# Designing a minibinder against an HPt domain-containing protein

The target was an HPt domain-containing protein from Pseudorhodoferax sp. Leaf274.

Target sequence: MPVSFSLGLYRCVRDPALYMRLLMRFLTTRLTMPQDIHRLWSQGEQEEARRVVHSAISSLGTIGALPLADVARALHVAMSSDPAGVPAQLDAFTREHALAVAAIRQYVERQG

Starting binder sequence: SEIEREIDRLYDELFRVLKAAYQPNDIEREFRKAGRLEDAEAAYEKYKEYKRQIREIQREISRLERLLQ

A model of the two together, with the target as the first chain:
């Protein structure tokens, strides 16, 4: 499961309105995240790419996107200590991000 | 814009407080399951304190979002 909505709701203090707000914010502010990270990394803006990845990790866990949070952590580690591994980790991040976006869109649609 | 940057900072704070709230919420459930009701109530009071903070942050985000509209 790319997103555990039950865990995300629990972590949002069991407040459905708050949870919906955070899911909508993910869809509005993190939608292009893989493309943004790829662009920054390929242009040599490696510290900024790493900061973008780092900034998302806590929020991904909070909303219940655990596989995506896991690959984000792995990508962040690779950016710090294994640059040769970054392309593979970015591919994994891109795949999990797409799955999370699709799941969140479906959930938001059912709740609306 | 300056308002959008402040909203971003408030969302960062919101996620920090939500993460901090996990622990007393988990602890409250475990104490209640174990029949340790006074300990469960103490953990619940800490959790309620975080919930108040979360509500205040949400109100400020909503206020700033209205200024952008």
């Amino acid at each position: 499961m790319p997103v555990s909505f039950s865990l995300g709701l629990y972590r949002c203090v069991r407040d459905p309105a708050l949870y919906m707000r955070l899911l909508m914010r993910f869809l509005t502010t993190r939608l292009t995240m893989p493309q943004d990270i790829h662009r920054l990394w390929s242009q040599g803006e490696q510290e900024e790419a790493r900061r973008v990845v780092h900034s998302a990790i806590s929020s991904l866990g909070t909303i219940g996107a655990l596989p995506l949070a896991d690959v984000a952590r792995a990508l962040h580690v690779a950016m710090s200590s294994d640059p040769a591994g970054v392309p593979a980790q970015l591919d994994a991040f891109t795949r999990e991000h797409a799955l999370a976006v699709a799941a969140i869109r479906q959930y938001v649609e059912r709740q609306g | 814009s300056e308002i959008e940057r402040e909203i971003d900072r408030l969302y960062d704070e919101l996620f920090r407080v939500l993460k901090a709230a996990y622990q007393p919420n988990d602890i409250e459930r475990e104490f209640r399951k174990a029949g340790r009701l006074e300990d469960a109530e103490a953990a619940y009071e800490k959790y309620k304190e975080y919930k108040r903070q979360i509500r205040e942050i949400q109100r400020e985000i909503s206020r700033l979002e209205r200024l952008l509209q």

All structures and binding changes described here were predicted by computation, not observed in experiments.

## Trial 1

The binder substitutions were R29V+Q58W+E65D. Arg29 had hydrogen-bonded to target Tyr10, Gln58 had rested against target Leu18, and Glu65 had formed a salt bridge with target Arg21.

Predicted binding was reduced. Trp58 reached both Leu18 and Arg21 of the target and Asp65 kept the salt bridge, but Val29 only grazed the target tyrosine. Binder Tyr11 and Ser62 lost hold of target Arg21, suggesting that the bulky indole disturbed its neighbours.

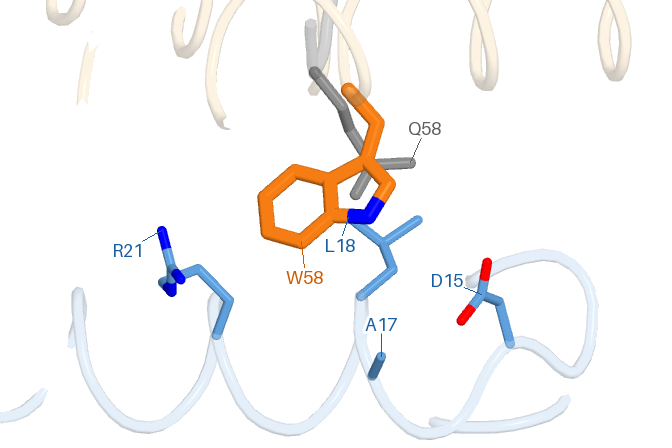
Q58W beside target Asp15, Leu18 and Arg21, with the old side chain gray, the new one orange and target residues blue. In every panel, a dashed line is a polar contact in that particular model; the discussion ignores those that don't recur across predictions.

## Trial 2

Next came D8E+L14I+R29E. Binder Asp8 had paired with target Arg25, Leu14 had brushed target Leu18 and Leu22, and Arg29 had bonded to target Tyr10.

Predicted binding was essentially unchanged, and the parent sequence was kept. Ile14 settled against both target leucines, while Glu8 lost the salt bridge and Glu29 made no lasting contact. Better hydrophobic packing may have offset the polar losses.

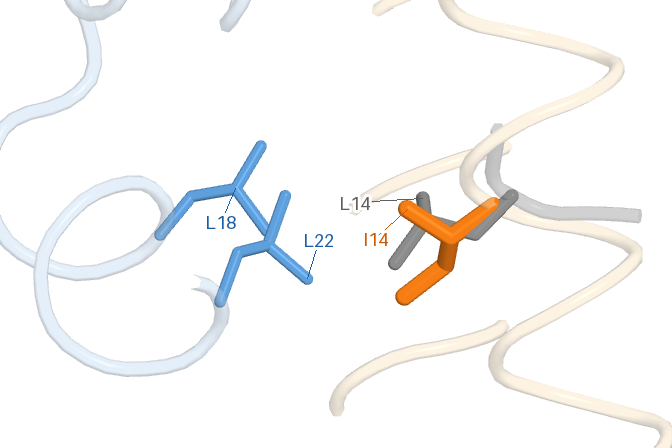
L14I with target Leu18 and Leu22.

## Trial 3

In Q23K+Y47K+S62D, binder Gln23 had been out of steady contact, Tyr47 had leaned on target Val13, and Ser62 had hydrogen-bonded to target Arg21.

The variant was about level by the score and was not adopted. Asp62 formed a salt bridge with target Arg21, but neither new lysine engaged the target. Hydrogen bonds from binder Tyr22 and Arg29 also disappeared, perhaps cancelling any benefit from the charge pair.

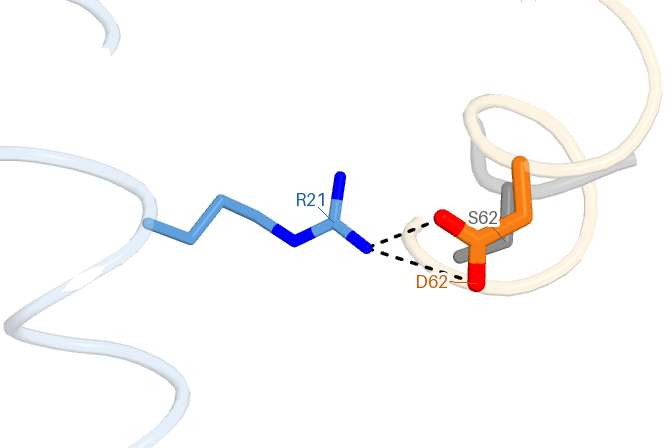
S62D with target Arg21.

## Trial 4

This trial combined K19Q+N25Y+E65N. Binder Lys19 had skimmed target Ser58, Asn25 had hydrogen-bonded to target Tyr10 and Arg14, and Glu65 had paired with target Arg21.

The modelled interface deteriorated. Gln19 remained marginal, and Tyr25 lay against both former partners while bonding only to the arginine. Neutral Asn65 let go of target Arg21, as did binder Ser62, so weaker engagement of that arginine was one plausible cause.

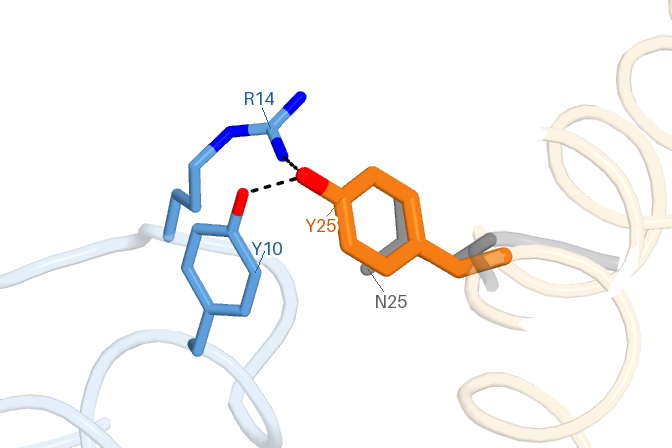
N25Y with target Tyr10 and Arg14.

## Trial 5

The substitutions were F15I+Y22N+K33A. Binder Phe15 had covered target Leu22, Ser59 and Thr62. Tyr22 had lain against target Arg11 and bonded to target Thr62, while Lys33 had no steady partner.

Predicted binding was improved, and this variant became the parent sequence. Ile15 kept the ring's contacts and added target Ser58, Asn22 hydrogen-bonded to the backbone of target Arg11, and Ala33 stayed clear. Binder Lys19 and Gln58 gained hydrogen bonds to target Ser58 and Arg21, respectively. Replacing two aromatic rings with smaller groups may have let the first helix seat better.

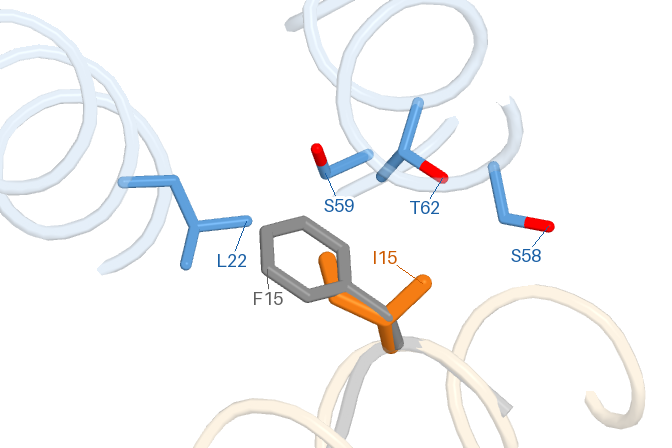
F15I with target Leu22, Ser58, Ser59 and Thr62.

## Trial 6

I15T+S62R altered binder Ile15, which had spanned target Leu22, Ser58, Ser59 and Thr62, and binder Ser62, which had bonded to target Arg21.

The result was inferior by the score. Thr15 retained only target Ser58, and Arg62 placed a positive charge beside target Arg21. Threonine branches like isoleucine but is smaller and more polar, so both lost packing and repulsion probably contributed.

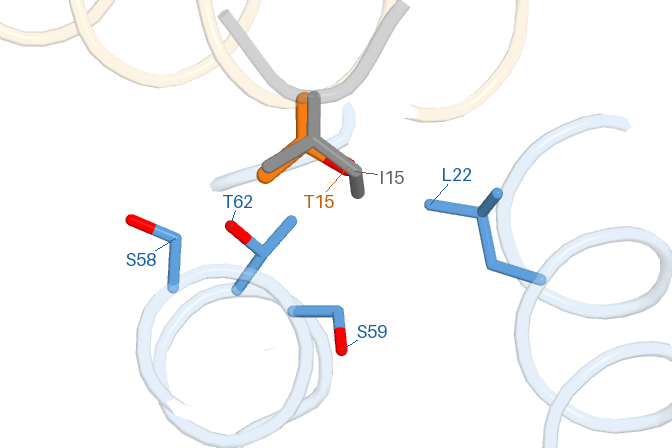
I15T with target Leu22, Ser58, Ser59 and Thr62.

## Trial 7

The next set was D8M+L18R+I54V. Binder Asp8 had paired with target Arg25, binder Leu18 had nestled against target Cys12 and Leu18, and Ile54 had lightly touched target Val13 and Leu18.

Predicted binding was greatly reduced. The variant could not be placed reliably on the target, so its contacts were unknown. Pushing arginine into a hydrophobic patch was a likely problem, although removing a salt bridge and shortening Ile54 could also have mattered.

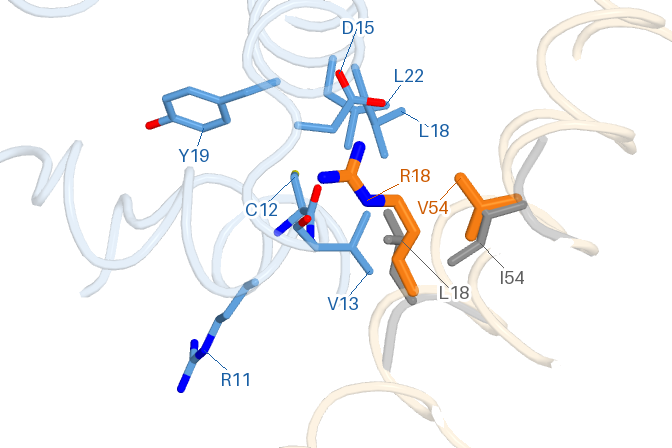
L18R+I54V laid onto the parent's pose, near target Cys12, Val13, Leu18 and Leu22.

## Trial 8

I15F+N22Y restored two starting residues while retaining binder Ala33. Ile15 had occupied the patch around target Leu22 and Ser58, and Asn22 had bonded to the backbone of target Arg11.

Here the modelled interface deteriorated. The rings resumed their original contacts, and binder positions 15 and 19 both lost target Ser58. This indicated that the gain in trial 5 depended on Ile15, Asn22 or both, and that K33A alone could not supply it.

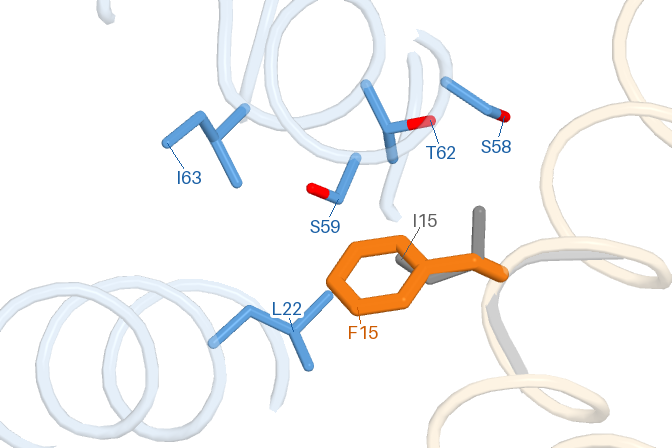
I15F with target Leu22, Ser58, Ser59, Thr62 and Ile63.

## Trial 9

In I15M+D26R+Q58E, binder Ile15 had sat on the patch around target Leu22, Asp26 had hydrogen-bonded to target Tyr10, and Gln58 had touched target Leu18 and bonded to target Arg21.

Predicted binding was reduced. Met15 missed target Ser58 and Thr62, and Arg26 made no stable contact. Glu58 formed a salt bridge with target Arg21, though close to the like-charged target Asp15. The losses along the binder's first helix may have outweighed the new charge pair.

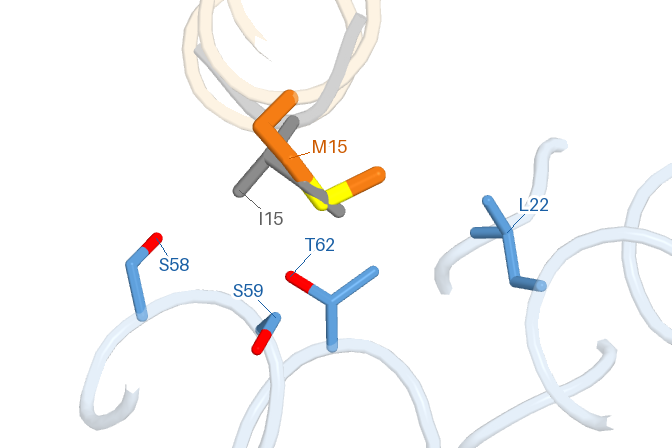
I15M with target Leu22, Ser58, Ser59 and Thr62.

## Trial 10

This trial introduced L18I+K19T+N25M. Binder Leu18 had contacted target Cys12 and Leu18, Lys19 had bonded to target Ser58, and Asn25 had bonded to target Tyr10.

The variant was superior by the score and became the parent sequence. Ile18 kept target Leu18, Thr19 just reached target Thr62, and Met25 lay against target Tyr10. On the binder's second helix, Ile54 closed onto target Val13 and Leu18, and Gln58 onto target Arg21. Tighter packing apparently repaid the lost hydrogen bonds, though no single substitution could be credited.

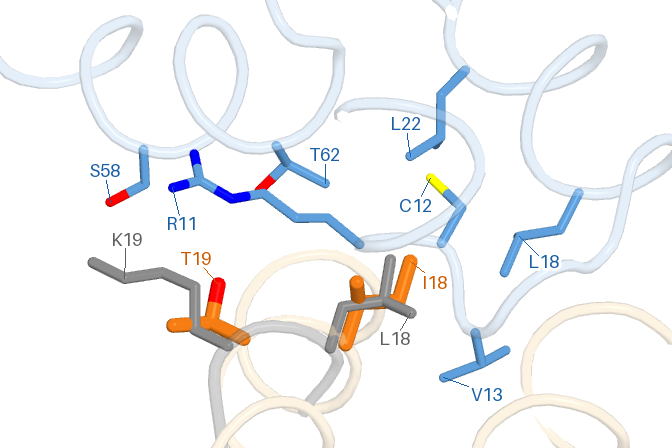
L18I+K19T near target Cys12, Val13, Leu18, Ser58 and Thr62.

## Trial 11

The substitutions were I7E+L14W+I15L. Binder Ile7 had grazed target Arg25, Leu14 had rested on target Leu18, and Ile15 had spanned target Leu22, Ser58, Ser59 and Thr62.

The modelled interface deteriorated sharply. Glu7 remained peripheral, and Leu15 missed target Ser58. Trp14 spread across target Leu18, Arg21 and Leu22, while binder Tyr11 lost the latter two. The large ring seemed to compete with the tyrosine for the same surface.

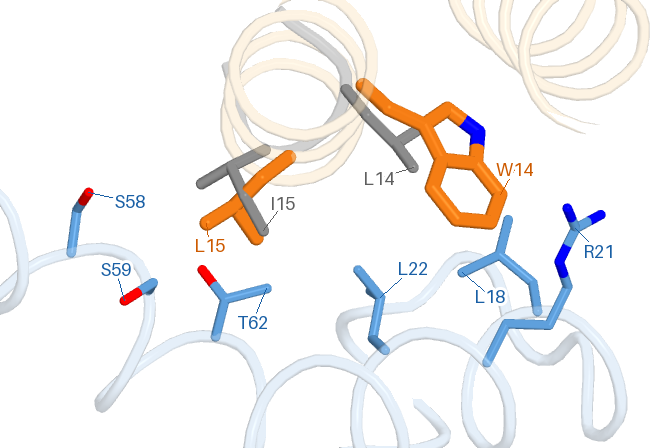
I15L+L14W near target Leu18, Arg21, Leu22, Ser58, Ser59 and Thr62.

## Trial 12

Y11Q+M25D replaced binder Tyr11, which had lain across target Arg21, Leu22 and Arg25, and binder Met25, which had rested on target Tyr10.

Predicted binding fell steeply. Gln11 held only target Arg25, while Asp25 bonded to target Tyr10 and paired with target Arg14. Binder Ile15 lost part of its patch, and Asn22 lost its bond to the target backbone. The new polar links apparently could not replace broad nonpolar contact.

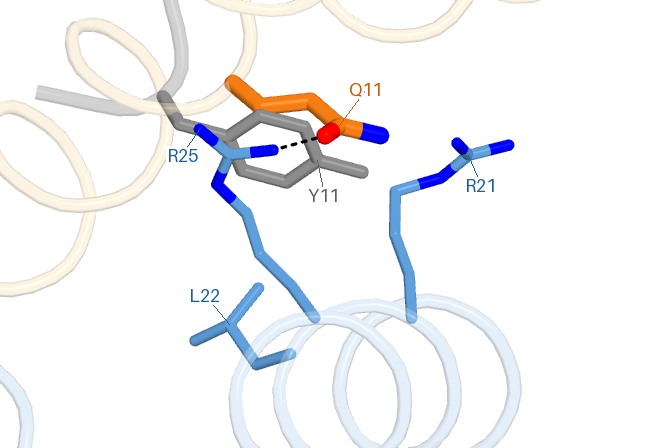
Y11Q with target Arg21, Leu22 and Arg25.

## Trial 13

Next was Y11G+Y47F+Q58R. Binder Tyr11 had covered target Arg21, Leu22 and Arg25, Tyr47 had touched target Val13, and Gln58 had contacted target Leu18 and Arg21.

This variant was far inferior by the score. Gly11 scarcely reached target Arg25, while Phe47 preserved the valine contact. Arg58 paired with target Asp15 but left target Arg21. Losing the Tyr11 ring was a likely cause, and glycine also tends to destabilize helices.

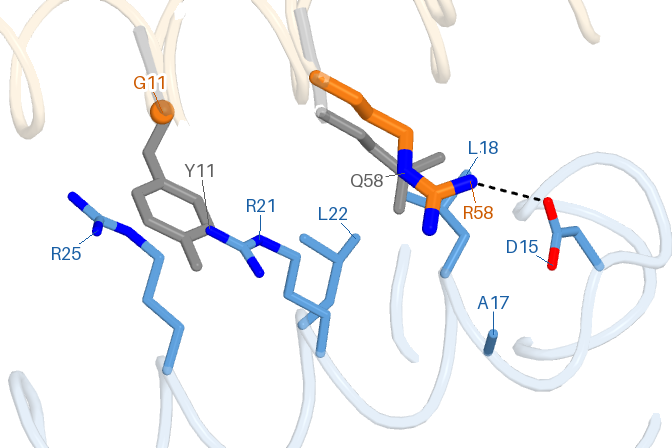
Q58R+Y11G near target Asp15, Leu18, Arg21, Leu22 and Arg25.

## Trial 14

In I15A+R29A+I54Y, binder Ile15 had covered the patch around target Leu22, Arg29 had bonded to target Tyr10, and Ile54 had lain against target Val13 and Leu18.

Predicted binding was strongly reduced. Neither alanine held a contact, although Tyr54 kept both partners and binder Arg55 gained a salt bridge with target Asp15. Since removing Arg29 had been tolerated in trial 2, the vacancy at position 15 was the stronger suspect, possibly with crowding by Tyr54.

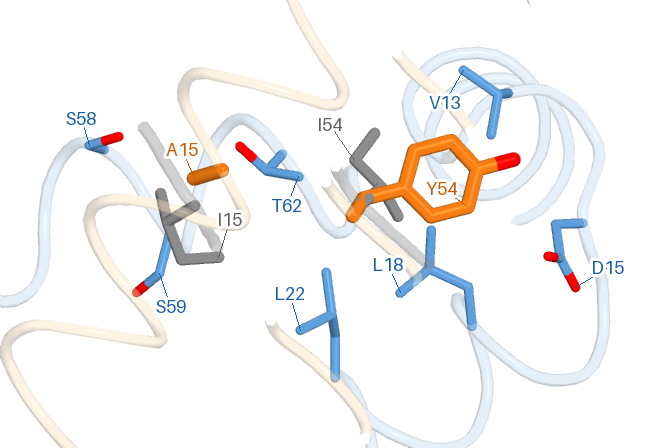
I54Y+I15A near target Val13, Leu18, Leu22, Ser58, Ser59 and Thr62.

## Trial 15

Y47K+Q58E changed binder Tyr47, which had leaned on target Val13, and binder Gln58, which had touched target Leu18 and hydrogen-bonded to target Arg21.

The modelled interface improved, giving a new parent sequence. Lys47 still touched the valine, presumably through its aliphatic stem. Glu58 kept its packing and formed a salt bridge with target Arg21, despite nearby target Asp15. Binder Met25 and Asp26 also gained backbone hydrogen bonds to target Tyr10. The charge pair plausibly helped, but neither substitution was tested alone, and both had appeared earlier in combinations that brought no gain.

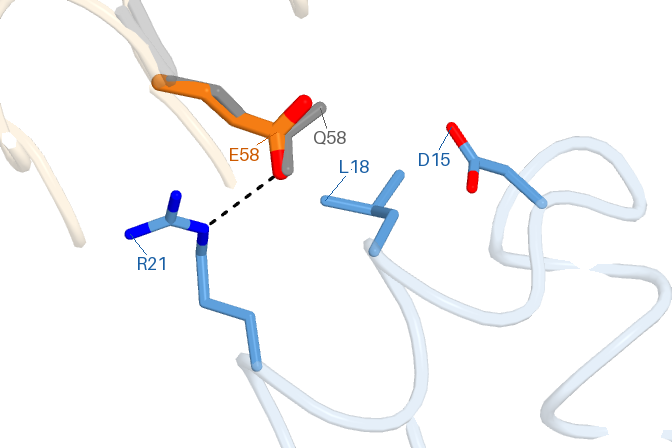
Q58E with target Asp15, Leu18 and Arg21.

## Trial 16

L14R+D26G replaced binder Leu14, which had rested on target Leu18, and binder Asp26, which had hydrogen-bonded to target Tyr10.

Predicted binding was severely reduced, and no trustworthy arrangement of the complex emerged. Arginine would have brought charge onto a hydrophobic surface near target Arg21, while glycine removed a hydrogen-bonding side chain and may have loosened the helix. Either could have been responsible.

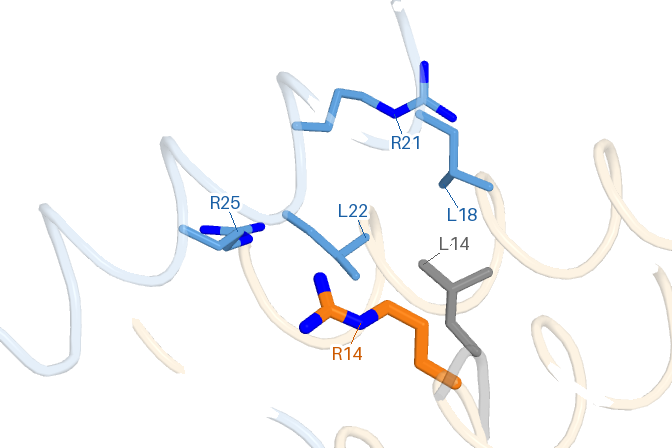
L14R near target Leu18, Arg21, Leu22 and Arg25.

## The resulting design

The best design came from trial 15 and carried F15I+L18I+K19T+Y22N+N25M+K33A+Y47K+Q58E. It was far superior to the start by the score, and its interface was predicted with confidence.

Final binder sequence: SEIEREIDRLYDELIRVITAANQPMDIEREFRAAGRLEDAEAAYEKKKEYKRQIREIEREISRLERLLQ

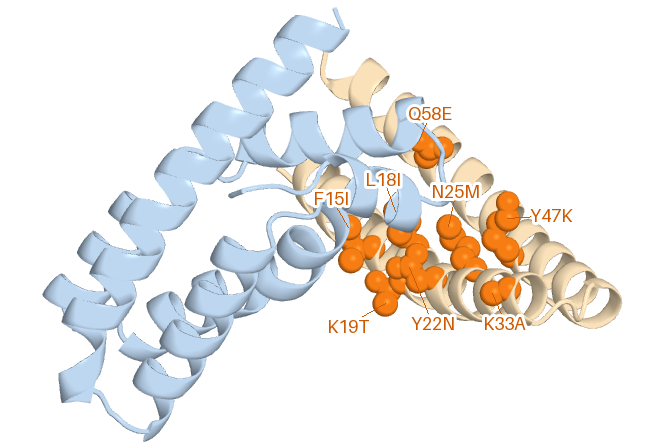
The whole final complex, with the target pale blue, the binder pale orange and side chains that differ from the start as orange spheres.

## What this target wants from a binder

The predictions favored a closely fitted hydrophobic centre. Binder Tyr11 laid an aromatic ring across target Arg21, Leu22 and Arg25, and compact, branched Ile15 spanned target Leu22, Ser58, Ser59 and Thr62. Medium-sized aliphatic residues at binder positions 14, 18 and 54 surrounded target Leu18, while Ile54, Lys47 and Lys51 covered target Val13.

Around this centre, the predictions favored acids at binder positions 8 and 58, facing target Arg25 and Arg21, with Ser62 also bonding to the latter. Small, polar binder Asn22 reached the backbone of target Arg11, and binder Met25 and Asp26 held target Tyr10 through packing and hydrogen bonds.

The changes to avoid, with the caution that all were tested in combinations, were removing the ring at binder position 11, replacing Ile15, putting arginine at 14 or 18, crowding 14 or 58 with tryptophan, and placing positive charge beside target Arg21. Extra salt bridges did not rescue predicted binding when the central packing was lost.